The target was a DUF7716 domain-containing protein from Eubacteriales.

Target sequence: MELRKATTLREIFGYIRELYLTSGETAVYLDNGWCVYSADESLGLDSVCYADVYPDIDDDDNEIPSPFVTEHGLCLYATDENIQDTITGCLHQKSNASEEEMLQALEYYIENDTFMVLNP

Starting nanobody (VHH), numbered sequentially along the chain: QVQLQESGGGLVQPGGSLRLSCTASESISSRALMGWYRQISGKERELVARISGNGINTDYSDSVKGRFTITRDNTKNTVYLQMNSLKRGDTAVYYCNAWGTGRGRVQDIWGQGTQVTVSS

A model of the two together, with the target as the first chain:
Amino acid sequence: MELRKATTLREIFGYIRELYLTSGETAVYLDNGWCVYSADESLGLDSVCYADVYPDIDDDDNEIPSPFVTEHGLCLYATDENIQDTITGCLHQKSNASEEEMLQALEYYIENDTFMVLNP
Amino acid sequence: QVQLQESGGGLVQPGGSLRLSCTASESISSRALMGWYRQISGKERELVARISGNGINTDYSDSVKGRFTITRDNTKNTVYLQMNSLKRGDTAVYYCNAWGTGRGRVQDIWGQGTQVTVSS
């Protein structure tokens, strides 16, 4: 995952799908330590977002974003596990799941803390 | 190590009903997908029904839609399959499945199966 580079959920989903199909589920989770950040509360597939490191946690349990996230006024949209779980869950259920189904599943996962069931 | 145990199989006449249960030996993540599959003699294992972790989102194979209902009780670590209007073509070994990610990364857990026989 390239950090601090303008990207989209479409590109991130495509990257993870390719990694899953070529190298399997284990390889997907080995590329970790990142979150997706955005200036917007909601993301479409082509909205601008960024991957960057997890926030630090201070002694009072406050999250301390990276300098890049702070400077760009970004908010955490999703963790690497949120996205990795979602894409893996989609491809487990439906090998040809679309990016639109993946976005719906990601939003479902974030809201409901569980996998969306896909219809073949 | 989580184990799944199916129960409720048996012999029933066409048009009859059965309720299958599947209980996990220990707590399963509320995120996990659960489902019922069946293996008709001489055929590959096929999806019957799938349910999301919160019990709200479901899918069914076309052959069982309107006749079978999947439900889930996370407080009992149990998933159910209510099978109504049974046909001879529903005769199979029925398997419970749990699939998910989390502490153990990707897990795909199967029960031993329970025989359902629809015969006059």

All structures here were modelled, and every effect on binding is a prediction rather than a measurement.

## Variant 1: N57Y and R105K

In the binder's CDR2, Asn57 lay against the target's Val117 and hydrogen-bonded to its backbone, while Arg105 in CDR3 only grazed the target's Glu25. The predicted affinity conferred by N57Y and R105K trailed far behind that of the parent sequence, the best design so far. No reliable binding pose emerged, perhaps because tyrosine was too bulky for the close approach to the backbone.

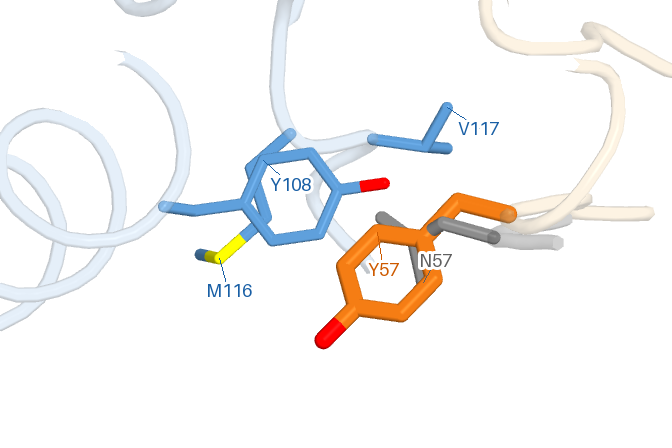
N57Y beside the target's Tyr108, Met116 and Val117, with the old side chain gray, the new one orange and target residues blue. Throughout, dashed lines are the polar contacts of just the one model drawn; the text goes by what most predictions agree on, which may be fewer bonds.

## Variant 2: R31H and G102R

Arg31 in CDR1 packed against the target's Tyr109, Asp113 and Thr114, forming a salt bridge with Asp113 and a backbone hydrogen bond to Thr114. Gly102 in CDR3 had no stable partner. The predicted binding outlook for R31H with G102R was strongly positive, and this variant became the parent sequence.

Arg102 took over the salt bridge. His31 kept the Thr114 bond, hydrogen-bonded to the Asp113 backbone and packed against Tyr109 and Phe115. The binder's Ser52 gained a bond to Tyr108, while its Thr101 lost one to Asp85 but gained packing. The edits probably cooperated, one pairing the charge and the other fitting against the aromatic rings.

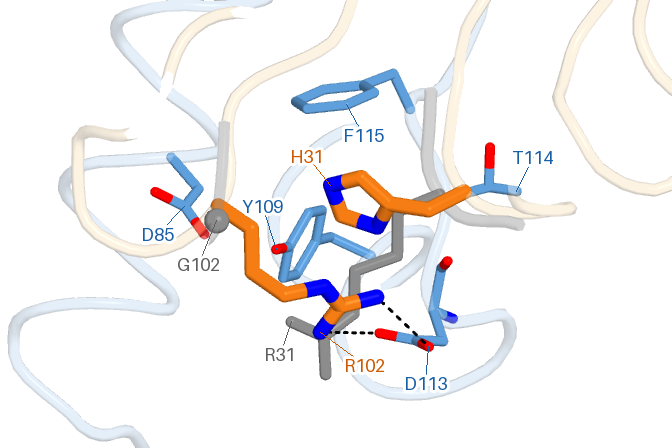
R31H and G102R with the target's Tyr109, Asp113, Thr114 and Phe115.

## Variant 3: I51L and G53K

In CDR2, Ile51 brushed the target's Val117, and Gly53 hydrogen-bonded through its backbone to Thr114. Modelled affinity with I51L and G53K declined steeply from that of the parent sequence. The complex had no dependable pose, possibly because the backbone contact left no room for a side chain at position 53.

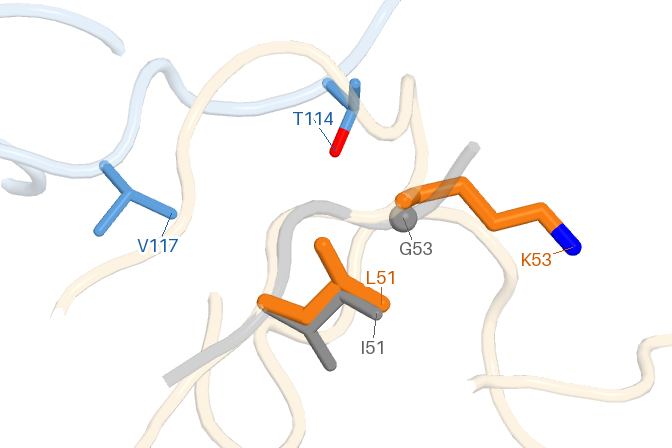
G53K and I51L laid onto the parent's pose near the target's Thr114 and Val117.

## Variant 4: W99F, R102G and V106F

In CDR3, Trp99 covered the target's Thr88, Gly89, His92 and Phe115 and hydrogen-bonded to His92. Arg102 paired with Asp113, and Val106 skimmed Glu25. The variant carrying W99F, R102G and V106F was expected to bind far less tightly than the parent sequence.

Phe99 kept the packing but, lacking the indole NH, lost the hydrogen bond. The salt bridge vanished, Phe106 remained marginal, and the binder lost bonds to Tyr108 and Tyr29. Nonpolar contact alone was apparently insufficient.

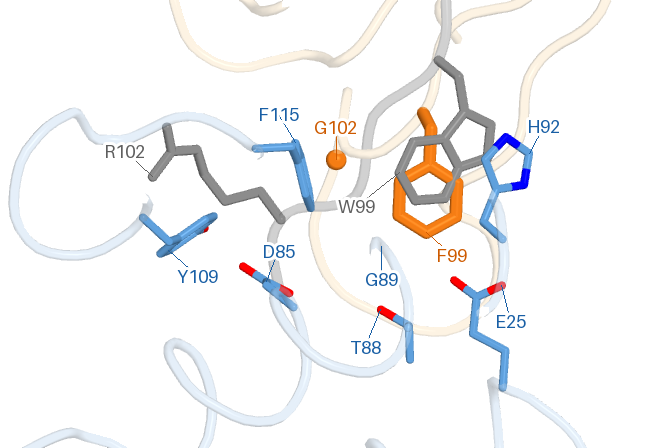
W99F and R102G with the target's Thr88, Gly89, His92 and Phe115.

## Variant 5: H31Y and N54D

His31 lay against the target's Tyr109 and Phe115 and bonded to Asp113 and Thr114, while Asn54 in CDR2 hydrogen-bonded to Tyr108 and Asn112. With H31Y and N54D, the modelled interface was worse than that of the parent sequence.

Tyr31 lost the Tyr109 and Asp113 contacts, and Asp54, whose carboxylate cannot donate a hydrogen bond, lost Asn112. These losses, with others at the binder's Ser52 and Arg103, seemingly outweighed new bonds from Arg102.

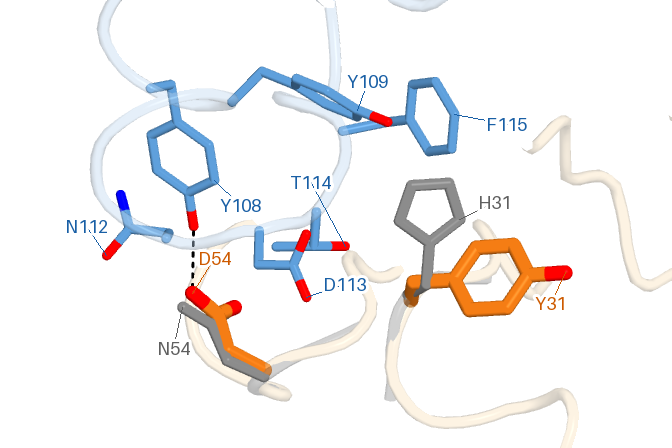
H31Y and N54D with the target's Tyr108, Tyr109, Asn112 and Asp113.

## Variant 6: H31K and W99N

Both edits replaced binder rings that rested on the target's Phe115, with His31 also touching Tyr109 and Trp99 touching His92. The computed affinity conferred by H31K and W99N fell far short of the parent's. The model found no convincing pose. A flexible lysine and a small amide probably could not supply the same flat packing surfaces.

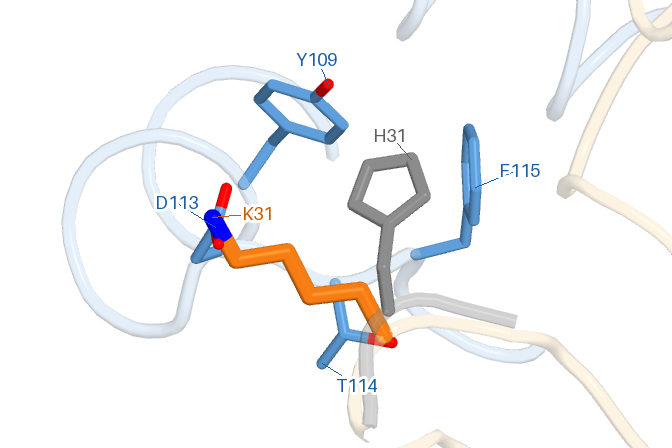
H31K laid onto the parent's pose beside the target's Tyr109, Asp113, Thr114 and Phe115.

## Variant 7: L33V and W99Q

Leu33 in CDR1 packed against the target's Gln93 and Phe115, next to the patch covered by Trp99. The predicted outlook for L33V with W99Q was strongly negative, and the binder's placement became uncertain. Both side chains shrank, which may have left Phe115 poorly covered.

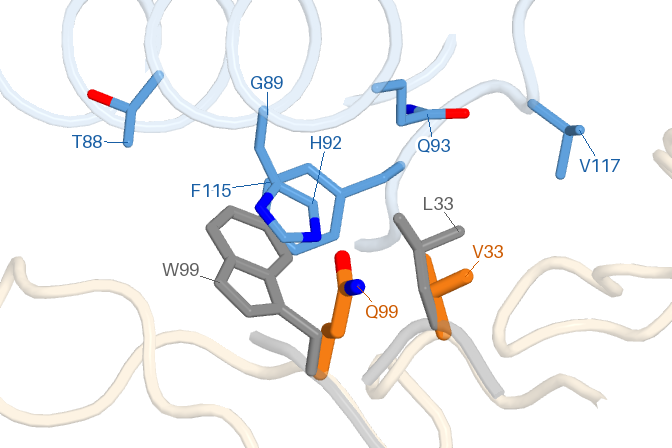
W99Q and L33V laid onto the parent's pose near the target's His92, Gln93 and Phe115.

## Variant 8: I51R and R102H

The binder's Ile51 had only slight contact with the target's Val117, whereas Arg102 held the Asp113 salt bridge. Predicted affinity with I51R and R102H dropped sharply from the parent's, and no pose was trustworthy. Histidine is shorter than arginine and mostly uncharged, but a charge at position 51, which usually faces the nanobody's core, could also have been responsible.

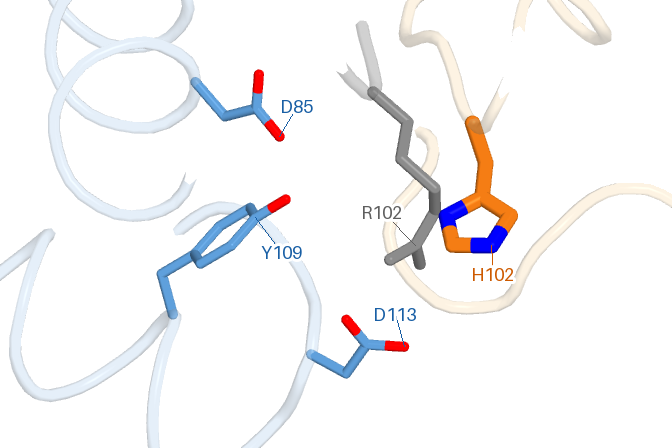
R102H laid onto the parent's pose near the target's Asp85, Tyr109 and Asp113.

## Variant 9: W99Q and R102Y

Trp99 and Arg102 linked CDR3 to the target's His92 patch and Asp113, respectively. The W99Q and R102Y variant was expected to bind much less tightly than the parent sequence. It settled into no clear pose, plausibly because the broad ring and the positive charge were removed together.

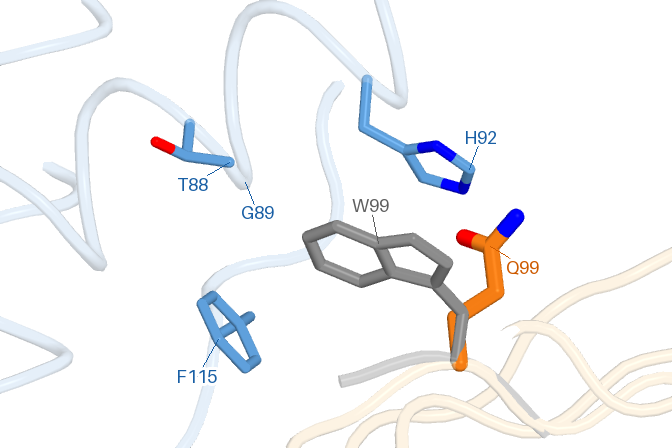
W99Q laid onto the parent's pose against the target's Thr88, Gly89, His92 and Phe115.

## Variant 10: L33I, R102K and G104N

The binder's Leu33 touched the target's Gln93 and Phe115, Arg102 paired with Asp113, and Gly104 in CDR3 grazed Tyr29 and Asp85. With L33I, R102K and G104N, the computed interface was far worse than the parent's, and the pose was unreliable. Hydrophobicity at 33 and charge at 102 were preserved, so side-chain shape or the glycine's flexibility may have mattered.

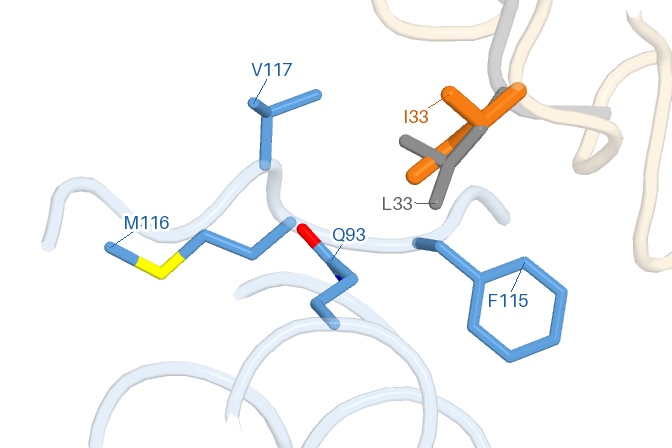
L33I beside the target's Gln93, Phe115, Met116 and Val117.

## Variant 11: W99Y and G104V

The binder's Trp99 both packed on and bonded to the target's His92, while Gly104 lay at the edge of the interface near Tyr29 and Asp85. The predicted affinity conferred by W99Y and G104V was far below the parent's, with no credible pose. Tyrosine places its hydrogen-bond donor differently from tryptophan, and valine may have strained the loop; the two effects could not be separated.

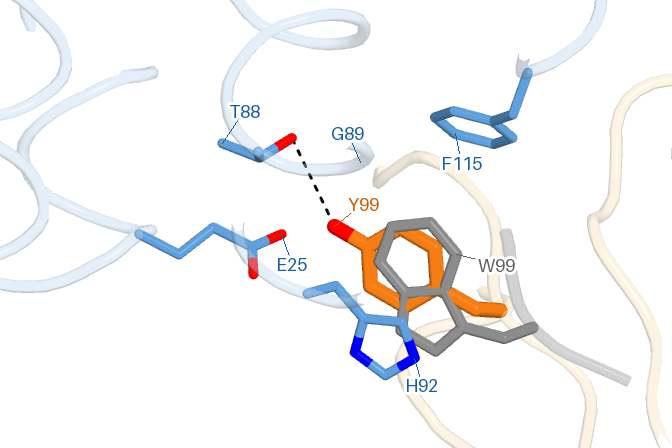
W99Y with the target's Thr88, Gly89, His92 and Phe115.

## Variant 12: I56G, G100S and T101I

Ile56 in CDR2 and Gly100 in CDR3 lightly touched the target's Tyr108 and Phe115, respectively. Thr101 hydrogen-bonded to Tyr29 and packed against Asp85, Thr88 and Phe115. The predicted outlook for I56G, G100S and T101I was positive, and the variant became the parent sequence.

Ile101 gave up the hydrogen bond but packed against all four residues, and the binder's Asn54 gained contact with Thr114. Gly56 and Ser100 stayed peripheral. A larger nonpolar side chain may have suited the partly aromatic site around 101, although that edit was never tested alone.

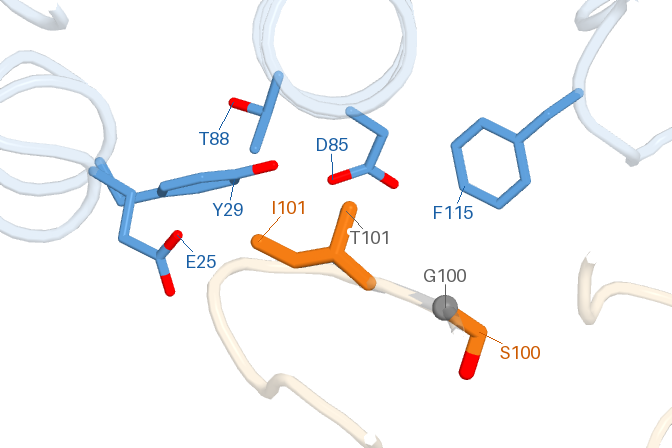
T101I and G100S with the target's Tyr29, Asp85, Thr88 and Phe115.

## Variant 13: N57D and R103G

The binder's Asn57 packed against the target's Tyr108 and Val117 and bonded to the Val117 backbone. Arg103 in CDR3 lay against Glu81 and made a backbone hydrogen bond to Asp85. Modelled affinity with N57D and R103G improved on the parent's, and both edits were carried forward.

Asp57 kept the same contacts, and Gly103 kept the Asp85 bond while losing Glu81. The contacts did not explain the gain.

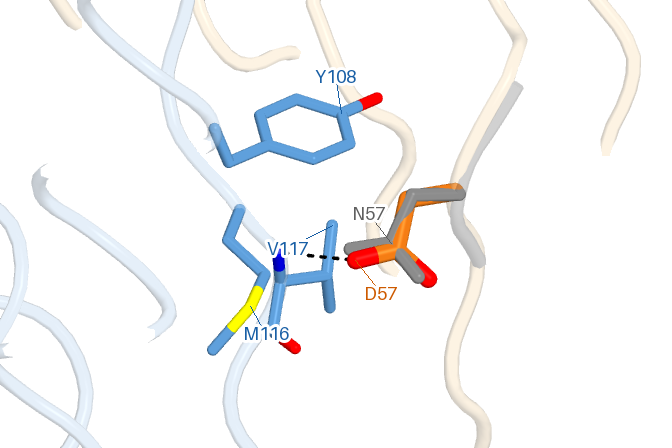
N57D beside the target's Tyr108, Met116 and Val117.

## Variant 14: S30R, D59S and R102N

Ser30 in CDR1 skirted the target's Asp113 and Thr114, Asp59 in CDR2 packed against Asn119, and Arg102 paired with Asp113. The variant with S30R, D59S and R102N was expected to bind less tightly than the parent sequence.

Ser59 gained a hydrogen bond to Asn119, but Asn102 lost the salt bridge and Arg30 did not replace it. The missing charge pair was the likeliest cause.

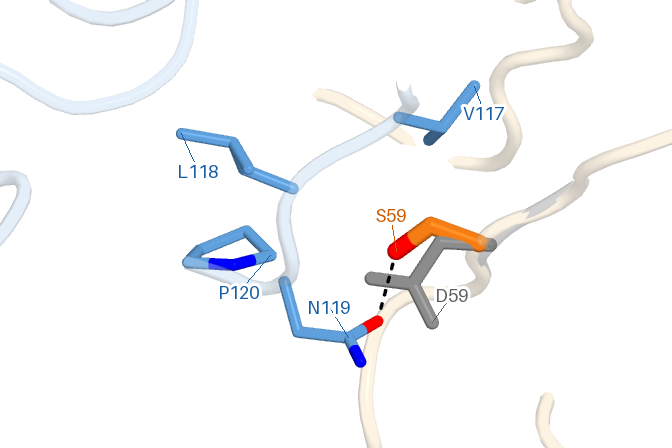
D59S with the target's Val117, Leu118, Asn119 and Pro120.

## Variant 15: D57S and R102F

The binder's Asp57 contacted the target's Tyr108 and Val117, and Arg102 again held Asp113. With D57S and R102F, the predicted interface was poorer than the parent's. Ser57 preserved the packing and the bond to the Val117 backbone, whereas Phe102 merely brushed Asp85 and Tyr109. This again suggested a cost for losing the salt bridge.

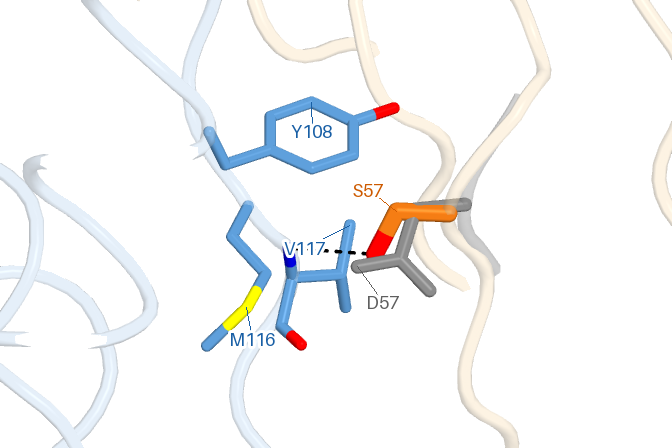
D57S beside the target's Tyr108, Met116 and Val117.

## Variant 16: S30L, G53L and G103K

The binder's Ser30 sat loosely by the target's Asp113 and Thr114, while Gly53 and Gly103 made backbone hydrogen bonds to Thr114 and Asp85. The computed affinity conferred by S30L, G53L and G103K trailed the parent's by a wide margin, and no firm pose emerged. Position 103 had previously accommodated arginine, so crowding at 53 was the more plausible cause, as with G53K.

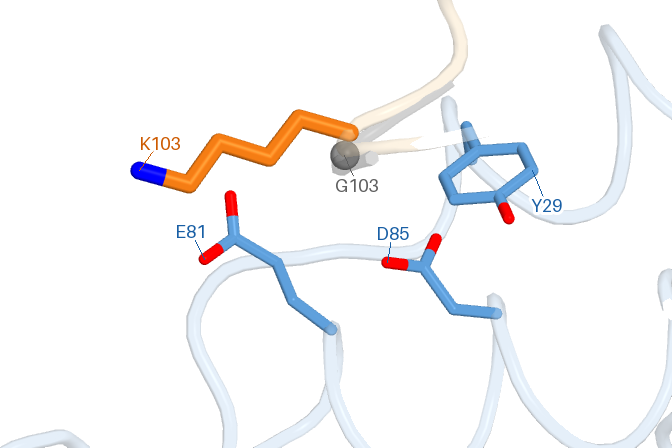
G103K near the target's Tyr29, Glu81 and Asp85.

## The resulting design

Variant 13 was the best overall, combining R31H, I56G, N57D, G100S, T101I, G102R and R103G. It had a confidently modelled interface and was predicted to bind far better than the starting nanobody.

Final sequence: QVQLQESGGGLVQPGGSLRLSCTASESISSHALMGWYRQISGKERELVARISGNGGDTDYSDSVKGRFTITRDNTKNTVYLQMNSLKRGDTAVYYCNAWSIRGGRVQDIWGQGTQVTVSS

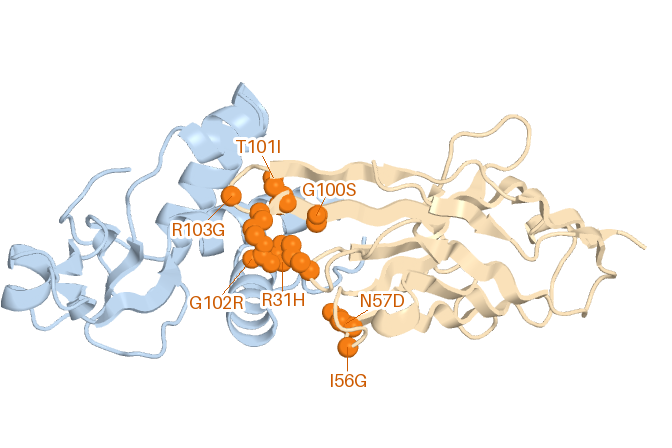
The final complex, with the target pale blue, the binder pale orange and side chains that differ from the start shown as orange spheres.

The predictions favored a binder that surrounded the target's Phe115 with four side chains: a compact histidine ring at 31, leucine at 33, tryptophan at 99 and nonpolar isoleucine at 101. Tryptophan also covered Thr88 and Gly89 and hydrogen-bonded to His92.

Around this core, they favored arginine at 102 to pair with the target's Asp113, and glycine at 53 to approach Thr114. Ser52 and Asn54 supplied hydrogen bonds to Tyr108, with Asn54 also reaching Asn112. A short polar residue at 57, aspartate in the best design, bonded to the Val117 backbone, while position 103 reached Asp85 without needing a side chain.

The changes to avoid were replacing Trp99 or Arg102, even with similar residues, and adding bulk at 53 or 57. Variants altered at 33, 51 or 104 also fared poorly. Because edits always came in groups, each of these preferences remained an inference.